A helical minibinder against a Dictyostelium glycine cleavage H protein

Target, putative glycine cleavage system H protein 3 from Dictyostelium discoideum: MISNFLKSNNIKNNSPFRSFCTRYSESHEWIKFNHRNKTCTLGITKYASDQLKSIVNINLPDLNSTITRKQPFGNIESTKTVADLFSDVDGKAVLLNSDVIVDPTIVSHSPEDKGWLIKMESNDFESFNKMMTKSEYGQFLKDINKSNV

Starting minibinder, 63 residues: SEKEAQKMSNIIELIDFMNKLAPKIPKLEKAAAKGDKKAAMQAKGQKRTFKQAQRHLASVLAQ

Structure prediction before any mutation:
């Protein structure tokens, strides 16, 4: 089995692991970018989901809408507040997650997996590379929690 | 053509989405009538989203 493991690590065919990268925004969105087909998936982080509590509606743009960096493209309604959704990359919304619109509790339970919100076509790699890595986002959350000290 | 196949795929997805929402709206409205404020909020939002899907479908069909 170990020798077969070494053979299975032969990366002569383009490994899909190198095509995906996840980064995070200051407004608590994650973007998973697939460089091979120039698509990305966007959702909210677990931190954002926890802050919203009881999500009741998710409002997303029309299919094929232009998504512009730093402009709200939709929102999430909870029982007490409404949170705008932002993308740190430019693109076009090519798929909406109908499951989370029908049942917003999916975002509460699985925000960074089944609770994705939109998929986009995008070649805005420059903006994506300016977003936070997972480690940088972790530090950002620590900094927010220290705002009173 | 590729464009016509993509247009048909968009139409199918919009119809499937509306079919998933349509049965939920009356259930939410019934719960809202019994005083469930969360269901009232959800019903209002899902009706808005359903109307958006209808308008989008009409737009795709007009292309």
């Amino acid at each position: 089995m170990i020798s077969n493991f070494l053979k299975s690590n032969n990366i002569k065919n383009n490994s899909p692991f190198r095509s995906f990268c996840t980064r995070y925004s200051e407004s608590h969105e994650w973007i998973k970018f697939n460089h091979r087909n120039k698509t990305c998936t966007l959702g909210i982080t677990k931190y954002a989901s926890d802050q919203l509590k009881s999500i009741v509606n998710i409002n997303l743009p029309d299919l094929n809408s232009t998504i512009t960096r730093k402009q709200p493209f939709g929102n999430i309604e909870s029982t007490k507040t409404v949170a705008d959704l932002f993308s740190d990359v430019d693109g076009k919304a090519v798929l909406l997650n109908s499951d989370v619109i029908v049942d917003p509790t999916i975002v509460s339970h699985s925000p960074e997996d089944k609770g994705w919100l939109i998929k986009m076509e995008s070649n805005d790699f420059e903006s994506f590379n300016k977003m936070m890595t997972k480690s940088e986002y972790g530090q950002f959350l620590k900094d927010i929690n220290k705002s009173n000290v | 053509s590729e464009k016509e196949a993509q247009k048909m795929s968009n139409i199918i997805e919009l119809i499937d989405f509306m079919n998933k929402l349509a049965p939920k709206i009356p259930k939410l409205e019934k719960a809202a009538a019994k005083g469930d404020k969360k269901a009232a909020m959800q019903a209002k939002g899902q009706k808005r989203t359903f109307k958006q899907a209808q308008r989008h479908l009409a737009s795709v069909l007009a292309q």

The site spans strands, loops and a helical stretch of the target. The binder's first helix lays Phe17, Leu21 and Lys24 against target Ser98, Ile101 and Val102. Its second helix follows the target segment from Ser54 to Leu63 and also reaches target Glu77 and Thr79. All structures and outcomes here are model predictions, untested by experiment. Each round alters the reference, the best design so far, and is judged against it; substitutions are carried forward only when the variant becomes the new reference.

1. In the computational screen, Arg48Tyr is predicted to weaken binding greatly. Binder Arg48, on the second helix, hydrogen-bonds to target Asn59 and forms a salt bridge with target Glu77. With tyrosine, the binder has no reliable placement. A neutral ring cannot replace the charge pair, which probably accounts for much of the loss.

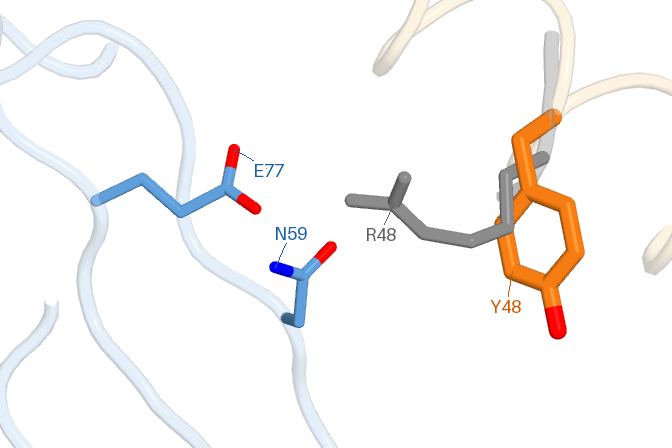
Arg48Tyr beside target Asn59 and Glu77, with the old side chain in gray, the new one in orange and target residues in blue. Here and below, any dashes link polar atoms that lie close in one sampled model; the discussion ignores those that don't recur across predictions.

2. Following Met41Arg, the modelled complex shows severely impaired binding. Binder Met41, on the second helix, rests against target Val56 and Thr79, with a backbone hydrogen bond to target Asn57. The variant cannot be positioned with confidence, suggesting that this largely nonpolar patch accommodates a charged group poorly.

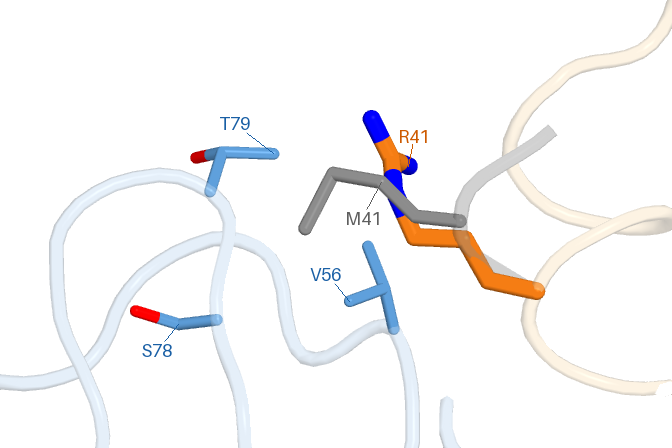
Met41Arg with target Val56, Ser78 and Thr79.

3. With Phe17Ala, the binder is predicted to hold the target about as tightly, and the reference stays. The ring lies against target Ser98 and Ile101, whereas alanine only grazes target Ser98 and Val102. New contacts may compensate: binder Lys20 meets target Val102, binder Thr49 meets target Ile101, and binder Gln52 hydrogen-bonds to the backbone of target Pro61. The ring seems to bring little net benefit.

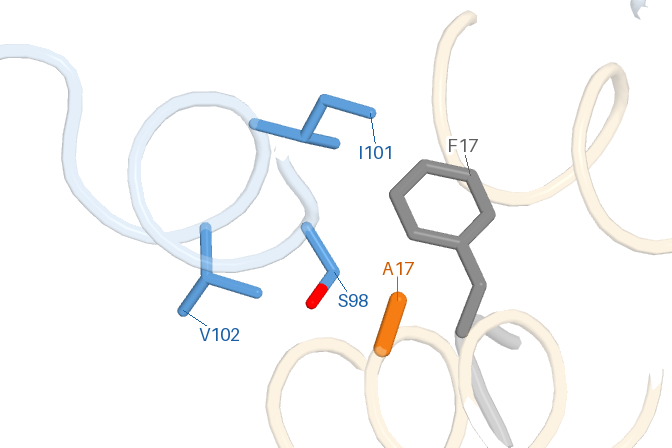
Phe17Ala with target Ser98, Ile101 and Val102.

4. Against the target, Lys38Phe makes for a worse predicted binder. Binder Lys38, on the second helix, hydrogen-bonds to target Ser54 and leans on target Val56. The variant's placement is uncertain. Phenylalanine offers nonpolar surface but no hydrogen-bond donor, so the polar tip of lysine may matter.

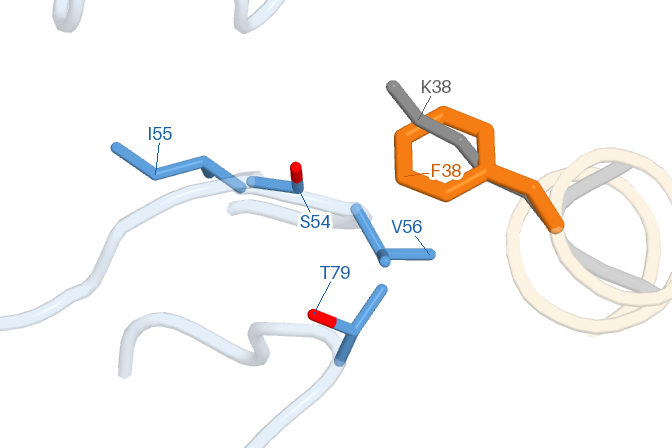
Lys38Phe with target Ser54, Ile55, Val56 and Thr79.

5. In the screen, Gln46Asn is predicted to leave binding about unchanged, and it is not kept. Binder Gln46 hydrogen-bonds from the second helix to the backbone of target Ile101. Asparagine, one methylene shorter, only brushes target Asn57 and Ile101, so that bond appears dispensable.

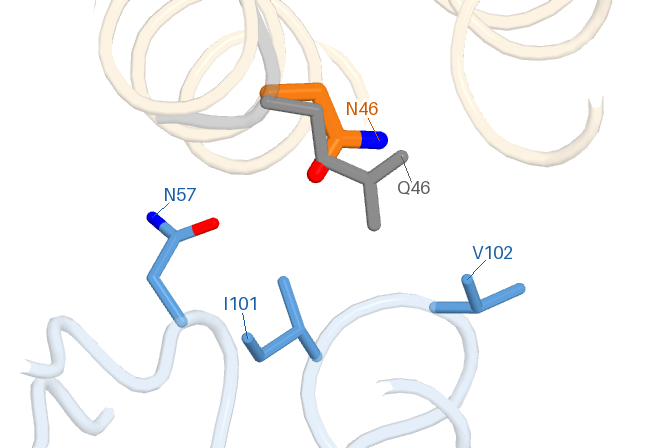
Gln46Asn with target Asn57, Ile101 and Val102.

6. Following Gln42Ser, the computed complex shows impaired binding. Binder Gln42, on the second helix, lies against target Val56, and the serine variant finds no well-defined position. Serine is probably too short to cover the valine as glutamine's methylene groups can.

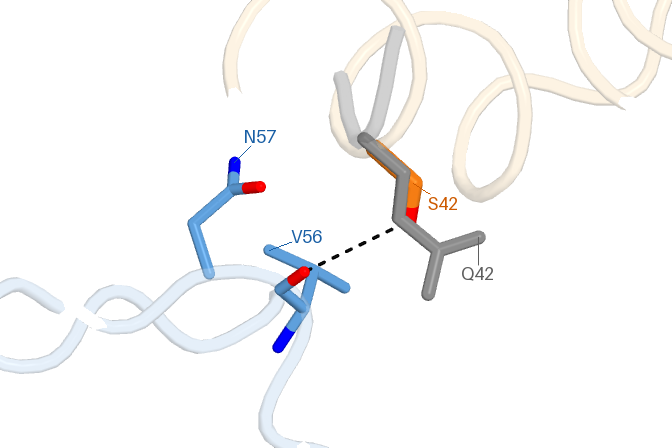
Gln42Ser with target Val56 and Asn57.

7. With Phe17Tyr + Met41Gln + Gly45Leu, the binder is expected to bind far less tightly. A hydroxyl joins the ring beside target Ser98 and Ile101, an amide replaces the thioether against target Val56 and Thr79, and a bulky side chain appears where the second helix skims target Asn57. No dependable arrangement emerges, and the three effects cannot be separated.

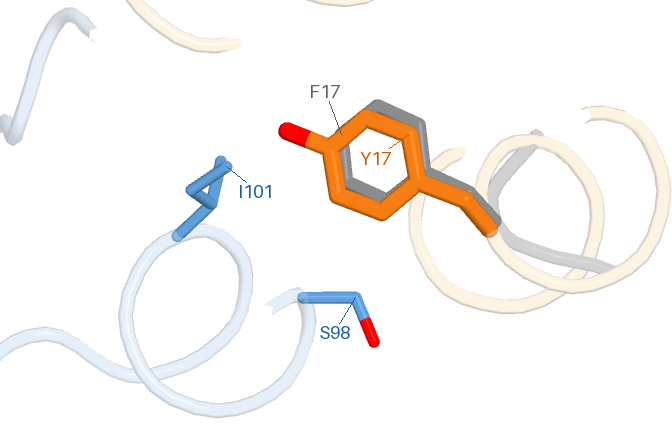
Phe17Tyr with target Ser98 and Ile101, the variant overlaid on the reference pose.

8. Against the target, Asn10Phe + Leu21Val + Arg48Thr makes for a much worse predicted binder. Binder Asn10, on the first helix, has only marginal contact with target Leu63 and Asn64, while binder Leu21 sits against target Val102. The variant has no trustworthy placement. Removing the salt bridge to target Glu77 is a plausible cause, given round 1, but either other substitution could contribute.

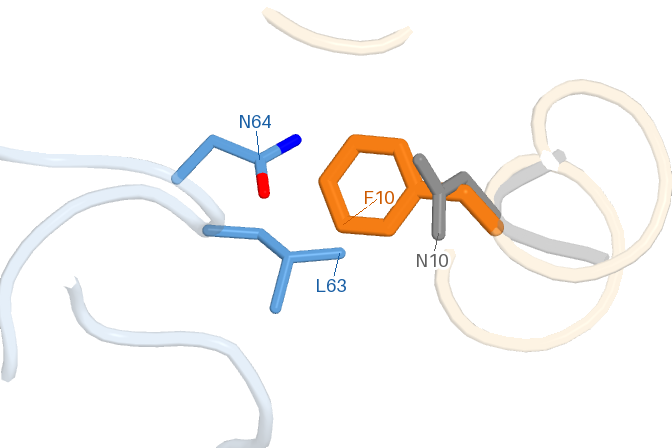
Asn10Phe with target Leu63 and Asn64, the variant overlaid on the reference pose.

9. In the screen, Asn10Tyr + Lys20Tyr + Thr49Phe is predicted to weaken binding sharply. All three original residues make glancing contacts: Asn10 with target Leu63 and Asn64, Lys20 with target Ser98, Asp99 and Val102, and Thr49 with target Asn59 and Ile101. Three aromatic rings may crowd the interface, but the structure is too uncertain to show a cause.

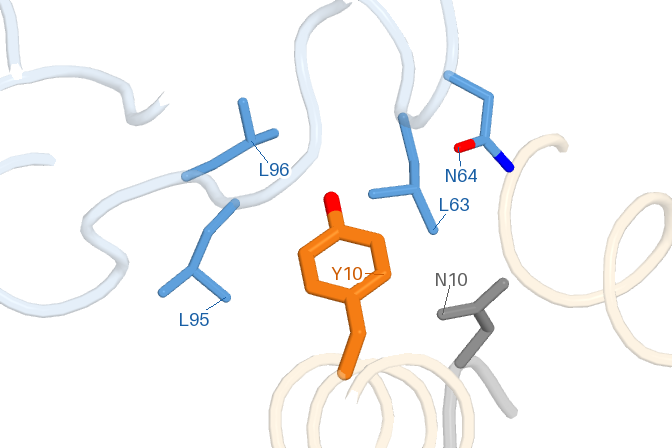
Asn10Tyr with target Leu63, Asn64, Leu95 and Leu96.

10. Following Leu21Tyr + Gln42Arg + Gly45Tyr, the modelled complex shows greatly impaired binding. The substitutions enlarge the residues facing target Val102, Val56 and Asn57, respectively, and one adds a positive charge. The binder no longer seats convincingly, perhaps through excess bulk, though no single substitution can be blamed.

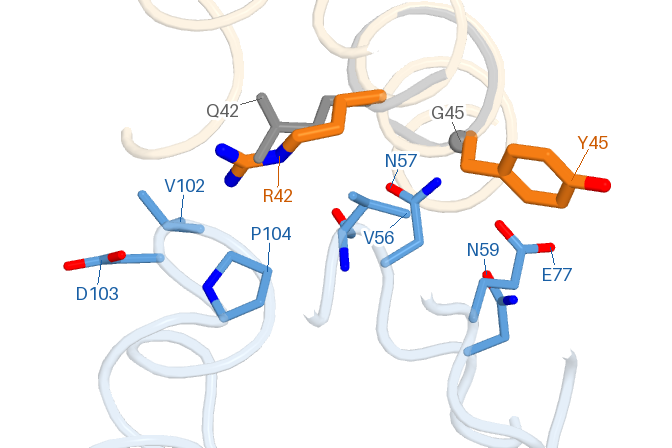
Gln42Arg + Gly45Tyr near target Val56, Asn57, Asn59, Glu77 and Pro104, the variant overlaid on the reference pose.

11. With Gln42Asn, the binder is predicted to bind much less tightly. The amide survives, but the chain that lies against target Val56 loses a methylene, and the binder's position becomes unclear. Together with round 6, this suggests that reach and nonpolar surface matter here more than the amide does.

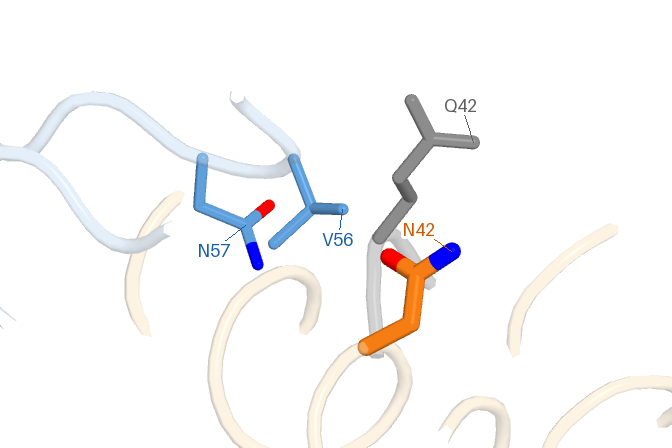
Gln42Asn with target Val56 and Asn57.

12. Against the target, Phe17Leu makes for a far better predicted binder, which replaces the starting design as the reference. Leucine keeps the contacts with target Ser98 and Ile101, while binder Glu13 now meets target Leu95 and binder Lys20 meets target Val102. A medium aliphatic side chain may let the first helix settle better than a rigid ring does, while retaining the packing that alanine gives up.

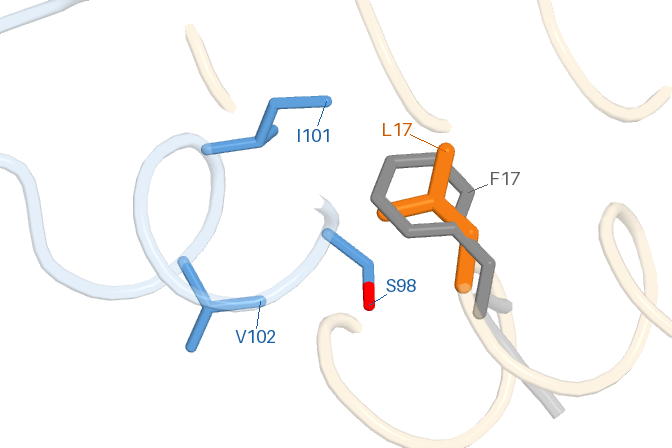
Phe17Leu with target Ser98, Ile101 and Val102.

13. In the screen, Asn10Ile is predicted to strengthen binding, and it joins Leu17 in the reference. In the Leu17 design, binder Asn10 lies against target Leu63 and hydrogen-bonds to target Asn64. Isoleucine gives up that bond but fits against both residues. A better hydrophobic match to the leucine probably outweighs a polar interaction for which water competes.

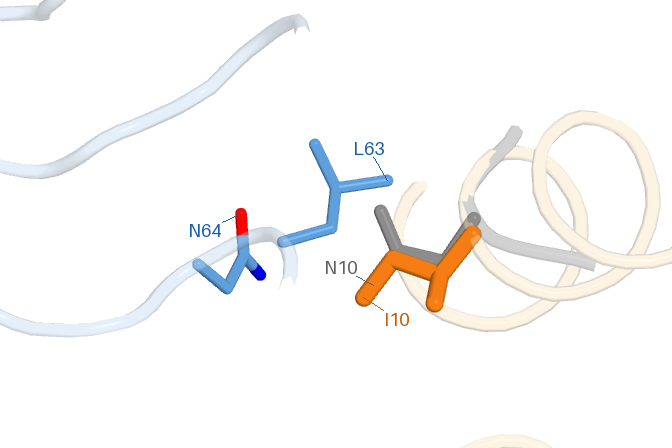
Asn10Ile with target Leu63 and Asn64.

14. Following Gly45Ser, the computed complex shows severely impaired binding. Binder Gly45 makes only faint contact with target Asn57, yet even serine leaves the binder without a clear placement. The contacts alone do not explain this. The second helix may pass too close to the target to allow a side chain, which would also fit rounds 7 and 10.

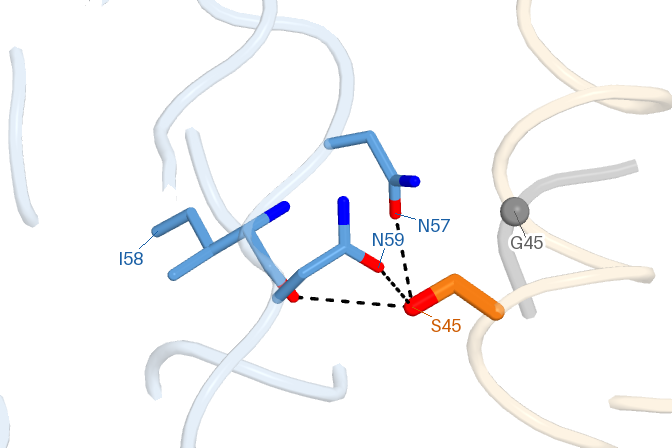
Gly45Ser with target Asn57, Ile58 and Asn59.

15. With Lys20His + Gly45Thr + His56Lys, the binder is expected to bind far less tightly. In the current reference, binder Lys20 hydrogen-bonds to target Ser98, pairs with the charge of target Asp99 and touches target Val102. Binder His56, on the second helix, rests on target Asp62 and Leu63. The variant cannot be placed reliably. Replacing Gly45 might suffice, judging by round 14, but the other two changes are not tested alone.

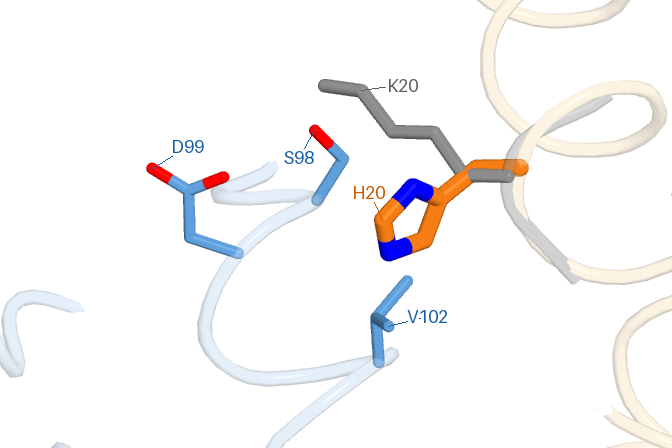
Lys20His with target Ser98, Asp99 and Val102, the variant overlaid on the reference pose.

16. Against the target, Gln42Tyr makes for a much worse predicted binder. Tyrosine keeps the contact with target Val56, reaches target Pro104 and hydrogen-bonds to the backbone of target Ile55. Elsewhere, binder Lys24 loses its hydrogen bond to the backbone of target Val102. The local gains do not explain the outcome; accommodating the ring may disturb the wider fit.

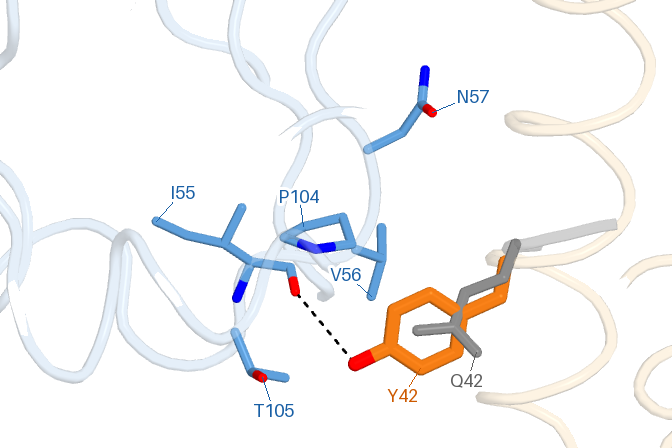
Gln42Tyr with target Ile55, Val56, Asn57, Pro104 and Thr105.

17. In the screen, Arg48Leu is predicted to weaken binding greatly. The links to target Asn59 and Glu77 disappear, and the binder adopts a different pose, with Leu48 against target Ser98. Taken with rounds 1 and 8, this suggests that the arginine's polar interactions help fix the binder's orientation.

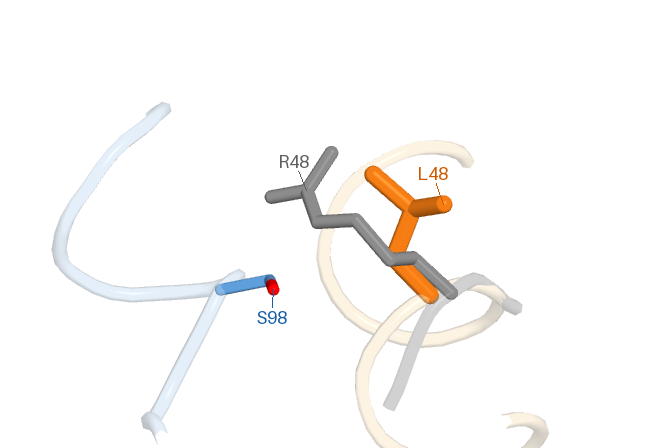
Arg48Leu with target Ser98, the reference binder overlaid on the new pose.

18. Following Gln6Arg + Glu13Gln + Gln42Met, the modelled complex shows improved binding, and all three are kept. On the first helix, Gln6 has no persistent partner, whereas Arg6 forms a salt bridge with target Glu121, albeit near the like charge of target Lys92. Binder Gln13 retains glutamate's contacts with target Leu63 and Leu95 and adds hydrogen bonds to the backbone of target Val94 and Leu96; its amide can donate as well as accept. Binder Met42 maintains the contact with target Val56 through a flexible, nonpolar chain. Binder Leu14 also gains contact with target Leu63, and binder Asp16 a hydrogen bond to target Ser98. The credit belongs to the set as a whole.

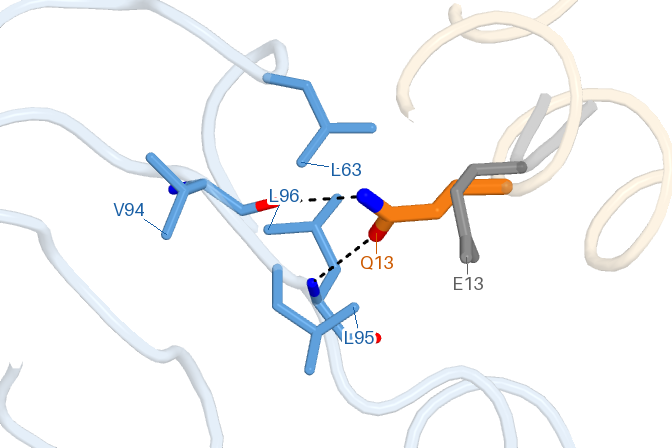
Glu13Gln with target Leu63, Val94, Leu95 and Leu96.

The best design of the series carries Gln6Arg + Asn10Ile + Glu13Gln + Phe17Leu + Gln42Met. It is predicted to bind far better than the starting design, and its interface is modelled with confidence.

Final sequence: SEKEARKMSIIIQLIDLMNKLAPKIPKLEKAAAKGDKKAAMMAKGQKRTFKQAQRHLASVLAQ

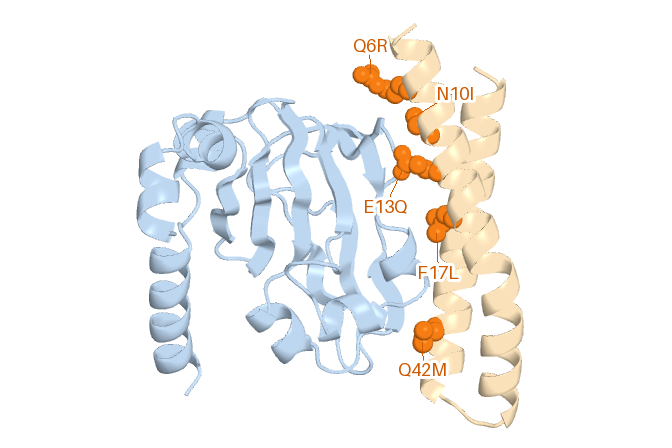
The whole final complex, with the target in pale blue, the binder in pale orange and the side chains that differ from the start as orange spheres.

On the binder's second helix, the predictions favor arginine at 48 for target Asn59 and Glu77, methionine at 41 for target Val56 and Thr79, lysine at 38 for target Ser54, and glycine at 45. Position 42 does best with a long, flexible, uncharged side chain, glutamine or methionine, over target Val56. Position 46 tolerates a shorter amide.

On the first helix, they favor medium aliphatic residues: leucine at 17 against target Ser98 and Ile101, and isoleucine at 10 against target Leu63 and Asn64. Binder Arg6 and Gln13 extend the polar contacts, though their support comes only in combination with Met42. Binder Lys20, Leu21 and Lys24 gather around target Val102, and binder Gln52 and His56 meet the loop around target Asp62, but none of these is varied alone.

The predictions disfavor removing the charge at 48, adding one at 41, replacing the lysine at 38 with a nonpolar ring, using a short or aromatic residue at 42, and placing even a small side chain such as serine at 45. Every variant that introduces a new aromatic residue fares worse, so this site appears to prefer closely fitted aliphatic packing and well-placed polar groups to added bulk.